# Designing an antibody Fv against Archease

The target is Archease from Anaerolineaceae: MNAKQGFREIDHTADAALRIWGETLPLLFQQAALGLYALAGVRTQAGEVGSQFIHLQGKDAESLLVNFLSELLFILNEDKILCQIDRLEIHENSLTGKLKQEKVLQIQKEIKAVTYHRLKITHNGSYYQTDLVLDV

The starting Fv, numbered sequentially along each chain: VH: QVQLVQSGAEVRKPGASVKVSCKASGDSFSSSIISWVRQAPGQGLEWMGSIVPILDETAYAQKFQGRVTITADESTSTAYMELSSLRSEDTAIYYCARTRFLSGAMDSWGKGTLVTVSS VL: DIQMTQSPSTLSASIGDRVTITCRASEGIRNLLAWYQQKPGKAPKLLIYKASSLHSGAPSRFSGSGSGTDFTLTISSLQPDDFATYYCQQGKGDPLTFGGGTKLEIK

All structures and outcomes here come from computer prediction, not from laboratory measurement.

## Trial 1

Problem: VH T58, in CDR-H2, hydrogen-bonds to target K98 through a backbone contact. What does VH T58V do?

Solution: The swap is computed to be unfavorable, and the variant has no reliable pose. Valine keeps threonine's shape but lacks its hydroxyl, which may help support this edge of the loop.

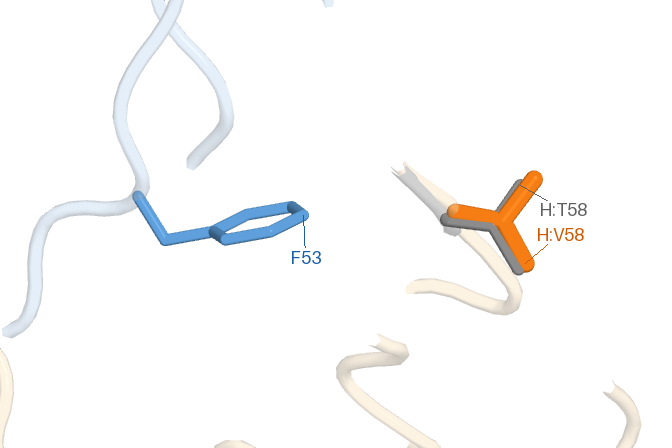
VH T58V near target F53, with the old side chain in gray, the new in orange and the target in blue. Only one of the repeated predictions is pictured each time, with dashes for its possible hydrogen bonds; only those that persist from model to model count as bonds in the text.

## Trial 2

Problem: VH F101, in CDR-H3, lies against target strand residues F53, I54, H55 and T96. How does VH F101H fare?

Solution: Predicted affinity decreases sharply, and the model cannot settle on a placement. A smaller, more polar ring probably covers this partly hydrophobic surface poorly.

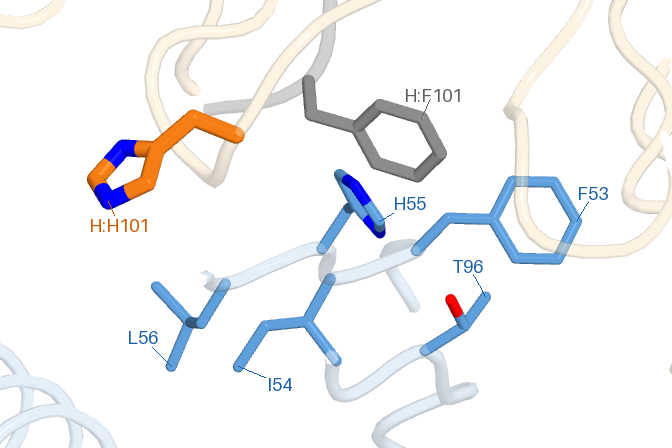
VH F101H with target F53, I54, H55, L56 and T96.

## Trial 3

Problem: VH S50, in CDR-H2, only grazes target F53. What follows from VH S50E?

Solution: The variant is less likely to bind, by the model, and its pose is uncertain. Glutamate may crowd the site or bury an unpaired charge beside the target's ring.

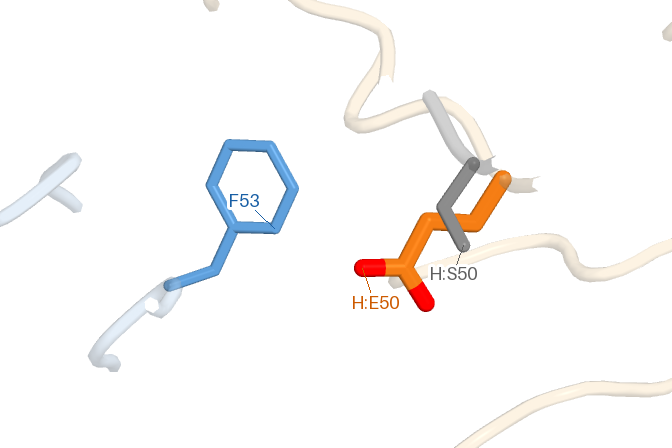
VH S50E beside target F53.

## Trial 4

Problem: VH I33, in CDR-H1, rests against target F53. What is the effect of VH I33L?

Solution: The variant outperforms the starting design in silico and becomes the reference. Leucine meets the same residue, so the contacts alone do not explain the gain. Moving the branch farther from the backbone may improve the fit against the ring.

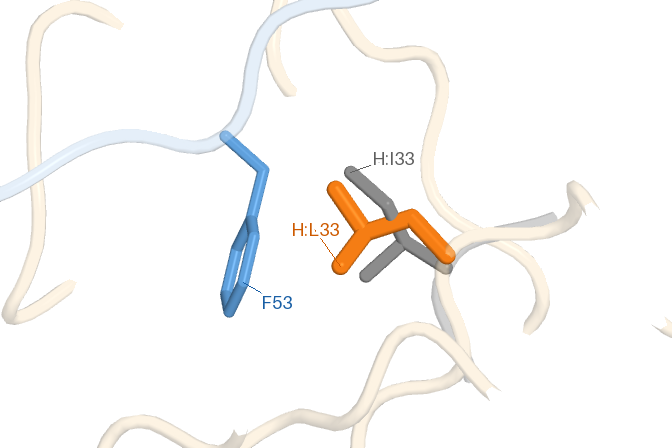
VH I33L beside target F53.

## Trial 5

Problem: VH L55, in CDR-H2, nestles against target F53, E89, T96 and G97. What happens with VH L55S?

Solution: The swap is predicted to be strongly deleterious, leaving no dependable pose. Small, polar serine likely leaves bare the strand surface that leucine covers.

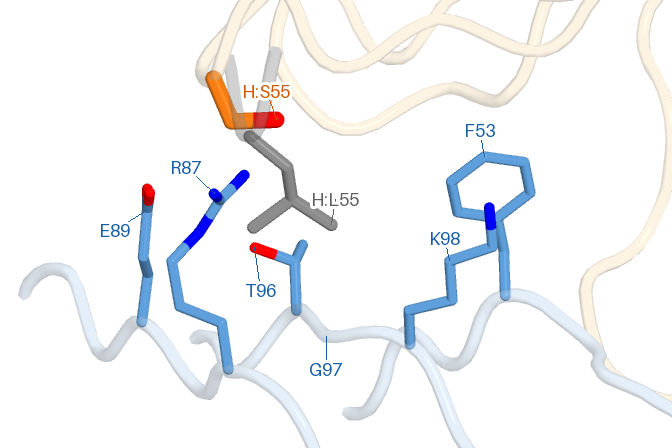
VH L55S with target F53, R87, E89, T96, G97 and K98.

## Trial 6

Problem: VL R30, in CDR-L1, leans on target helix residues F74 and E78 and forms a salt bridge with D79. How does VL R30Y compare?

Solution: By the model, this variant is far less likely to bind, and its placement is unresolved. Tyrosine offers a ring but no positive charge, which this acidic patch probably favors.

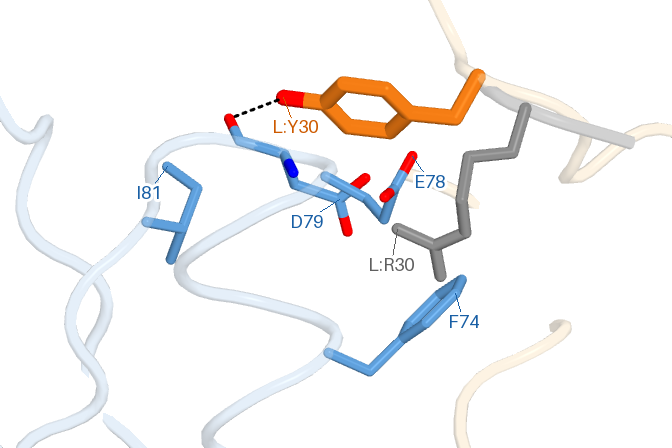
VL R30Y with target F74, E78, D79 and I81.

## Trial 7

Problem: The ring of VH F101 spans target F53, I54, H55 and T96. What does VH F101L do?

Solution: The variant underperforms the reference by a wide margin in silico, with no trustworthy pose. Hydrophobicity alone seems insufficient, since branched leucine cannot reproduce a broad, flat face.

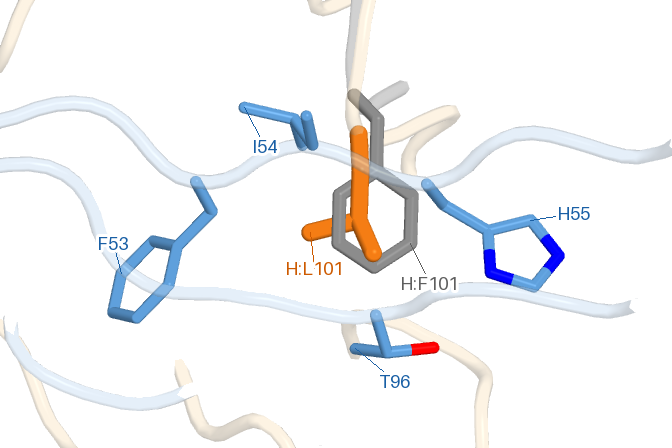
VH F101L with target F53, I54, H55 and T96.

## Trial 8

Problem: VH V52, in CDR-H2, touches target F53. What comes of VH V52I?

Solution: Predicted affinity decreases greatly, and no clear pose emerges. Isoleucine adds just one carbon, which suggests that space beside the target's ring is tight.

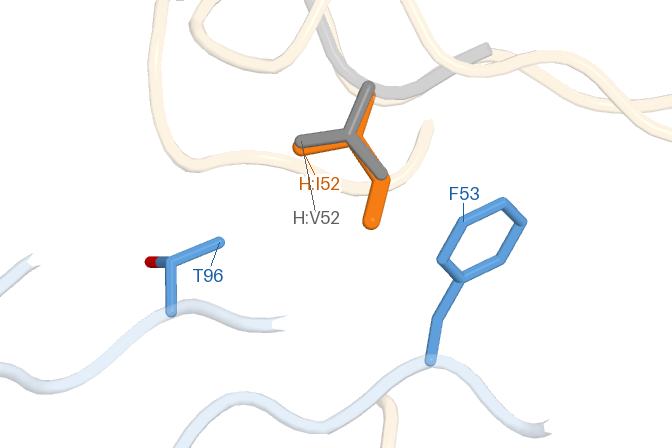
VH V52I with target F53 and T96.

## Trial 9

Problem: VH L55 contacts target F53, E89, T96 and G97, while VH F101 contacts target F53, I54, H55 and T96. How does VH L55H + F101Q fare?

Solution: The pair is computed to be highly unfavorable, and the model places the variant without confidence. Both swaps put polar groups where nonpolar side chains pack, a plausible cause, but their effects cannot be separated.

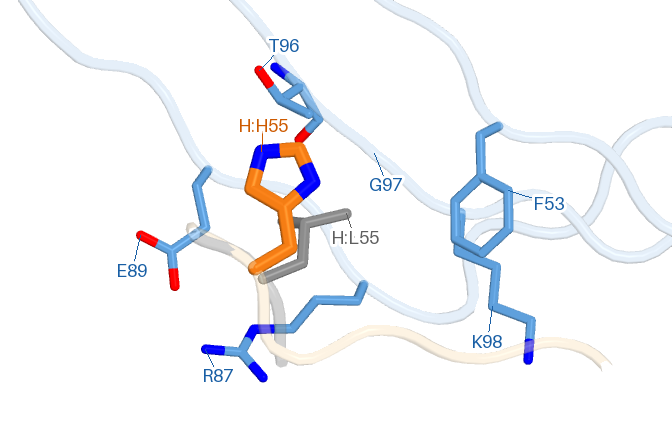
VH L55H, with the variant laid onto the earlier design's pose, near target F53, R87, E89, T96, G97 and K98.

## Trial 10

Problem: VL R30 pairs with target D79 and lies along F74 and E78. What is the result of VL R30D?

Solution: The model rates the variant much less likely to bind and finds no firm pose. Aspartate gives up arginine's reach and is probably repelled by target E78 and D79.

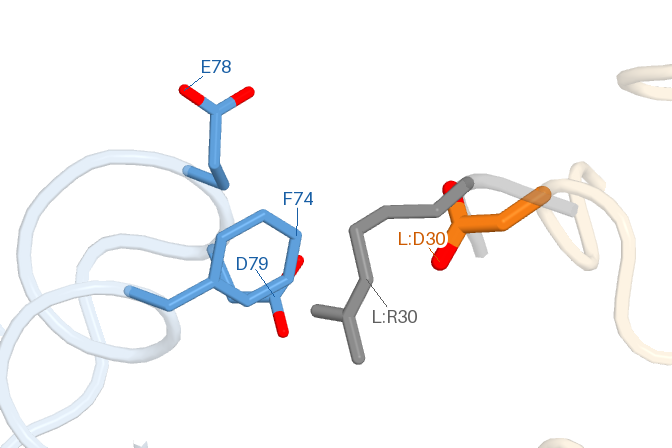
VL R30D with target F74, E78 and D79.

## Trial 11

Problem: VL D94, in CDR-L3, sits against target S51, making a backbone-to-backbone hydrogen bond and a further hydrogen bond to it. What does VL D94N do?

Solution: Predicted affinity increases greatly, and this variant becomes the reference. Asparagine keeps the same contacts with target S51. Elsewhere, VL K92 gains a backbone hydrogen bond to target Q101, and VH L55 loses touch with target F53. A neutral amide may preserve the bonding while avoiding the cost of partly burying a charge.

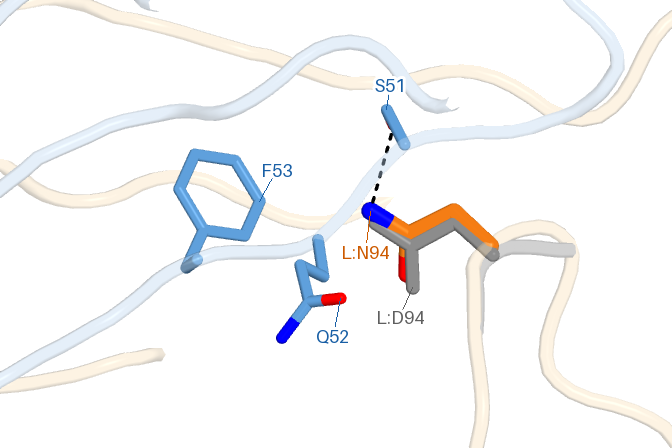
VL D94N with target S51, Q52 and F53.

## Trial 12

Problem: VH F101 covers target F53, I54, H55 and T96. VL R30 lies against target F74, E78 and D79, salt-bridging the last. What happens with VH F101Y + VL R30K?

Solution: Together the swaps are predicted to be strongly deleterious. Tyrosine keeps the ring's contacts except target T96, while lysine keeps only the salt bridge. VL K92 loses target D79 and Q101, and VL N94 loses its backbone pairing with target S51, although VH L55 and E57 gain contact with target F53. A loosened VL side may explain the result, but neither swap is tested alone.

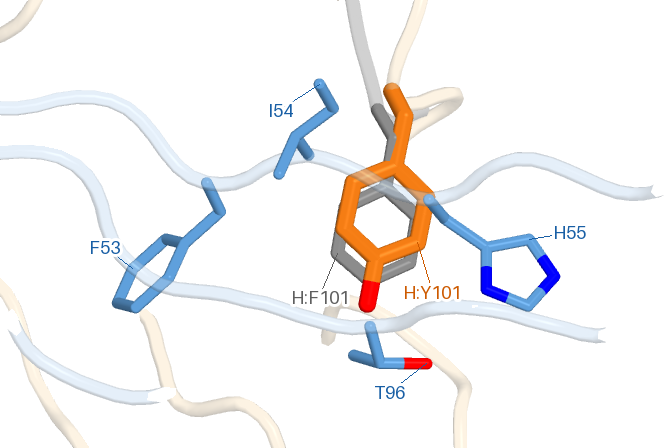
VH F101Y with target F53, I54, H55 and T96.

## Trial 13

Problem: VH S31, in CDR-H1, has no consistent target contact. VH L55 touches target R87, E89, T96 and G97, with a backbone hydrogen bond to R87. How does VH S31T + L55I compare?

Solution: The pair is computed to be favorable and is carried forward as the reference. VH T31 now reaches target H55, and VH I55 keeps leucine's packing partners without the hydrogen bond. VH I54 gains target H91, while VH E57 loses its salt bridge to target K98 and VH F101 loses target T96. The added packing may outweigh these losses, though neither swap can be credited individually.

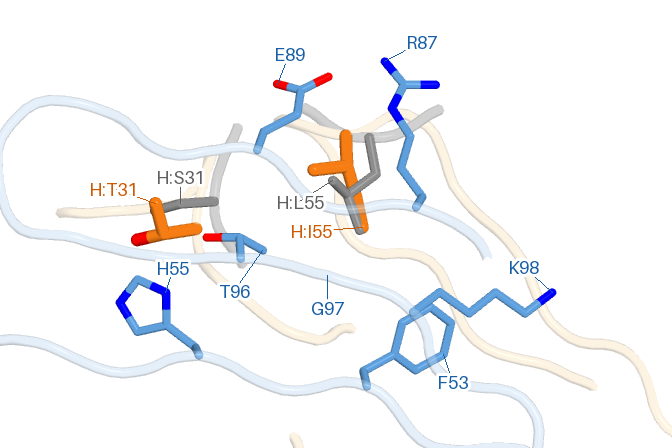
VH S31T + L55I with target F53, H55, R87, E89, T96, G97 and K98.

## Trial 14

Problem: VH F101 now rests on target F53, I54 and H55. What follows from VH F101M?

Solution: The variant underperforms the reference in silico. Methionine reaches the same residues, so the contacts do not account for the drop. Its flexible chain may fit less snugly than a rigid ring.

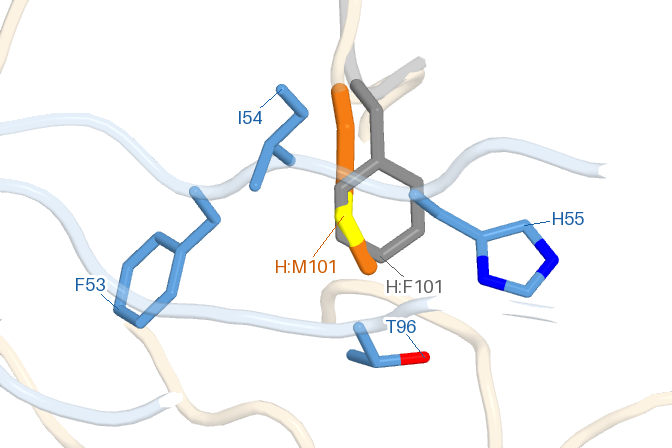
VH F101M with target F53, I54, H55 and T96.

## Trial 15

Problem: VL N94 touches target S51 and holds both hydrogen bonds to it. What is the effect of VL N94F?

Solution: Predicted affinity decreases, so the reference stands. Phenylalanine keeps the backbone pairing and spreads onto target Q52 and F53, but loses the other hydrogen bond. VH I55 and E57 gain contact with target F53 as VH A59 loses it, and VH E57 regains its salt bridge to target K98. The extra contacts apparently do not make up for the missing polar one.

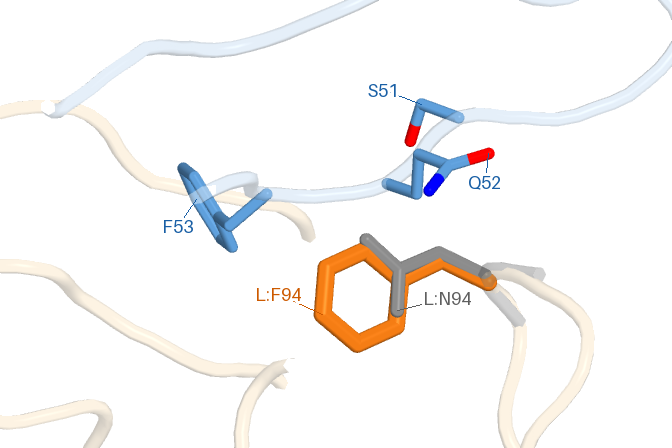
VL N94F with target S51, Q52 and F53.

## The final design

The best design carries VH S31T + I33L + L55I and VL D94N. It far outperforms the start in silico, and its interface is predicted with confidence.

Its sequence: VH: QVQLVQSGAEVRKPGASVKVSCKASGDSFSTSLISWVRQAPGQGLEWMGSIVPIIDETAYAQKFQGRVTITADESTSTAYMELSSLRSEDTAIYYCARTRFLSGAMDSWGKGTLVTVSS VL: DIQMTQSPSTLSASIGDRVTITCRASEGIRNLLAWYQQKPGKAPKLLIYKASSLHSGAPSRFSGSGSGTDFTLTISSLQPDDFATYYCQQGKGNPLTFGGGTKLEIK

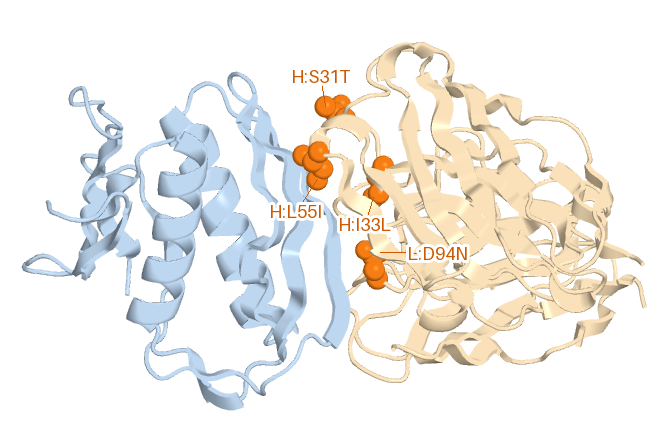
The whole final complex, with the target in pale blue, the binder in pale orange and the side chains that differ from the start as orange spheres.

## What this target wants from a binder

The predictions favor a close nonpolar fit around target F53, supplied by VH L33, V52, A59 and F101. Leucine is preferred to isoleucine at VH 33, and valine to isoleucine at VH 52. At VH 101, which also covers target I54 and H55, no replacement tried matches phenylalanine.

Against target R87, E89, T96 and G97, the model favors a branched hydrophobic residue at VH 55. The best design uses isoleucine there, together with VH T31 against target H55. Nearby, VH E57 salt-bridges target R87, and threonine is preferred to valine at VH 58, by target K98.

On the VL side, the predictions favor arginine at position 30, for both charge and packing along target F74, E78 and D79. At position 94 they favor a neutral amide that hydrogen-bonds to target S51.

They disfavor glutamate at VH 50, extra bulk at VH 52, polar side chains at VH 55 or 101, and acidic or aromatic residues at VL 30 or 94.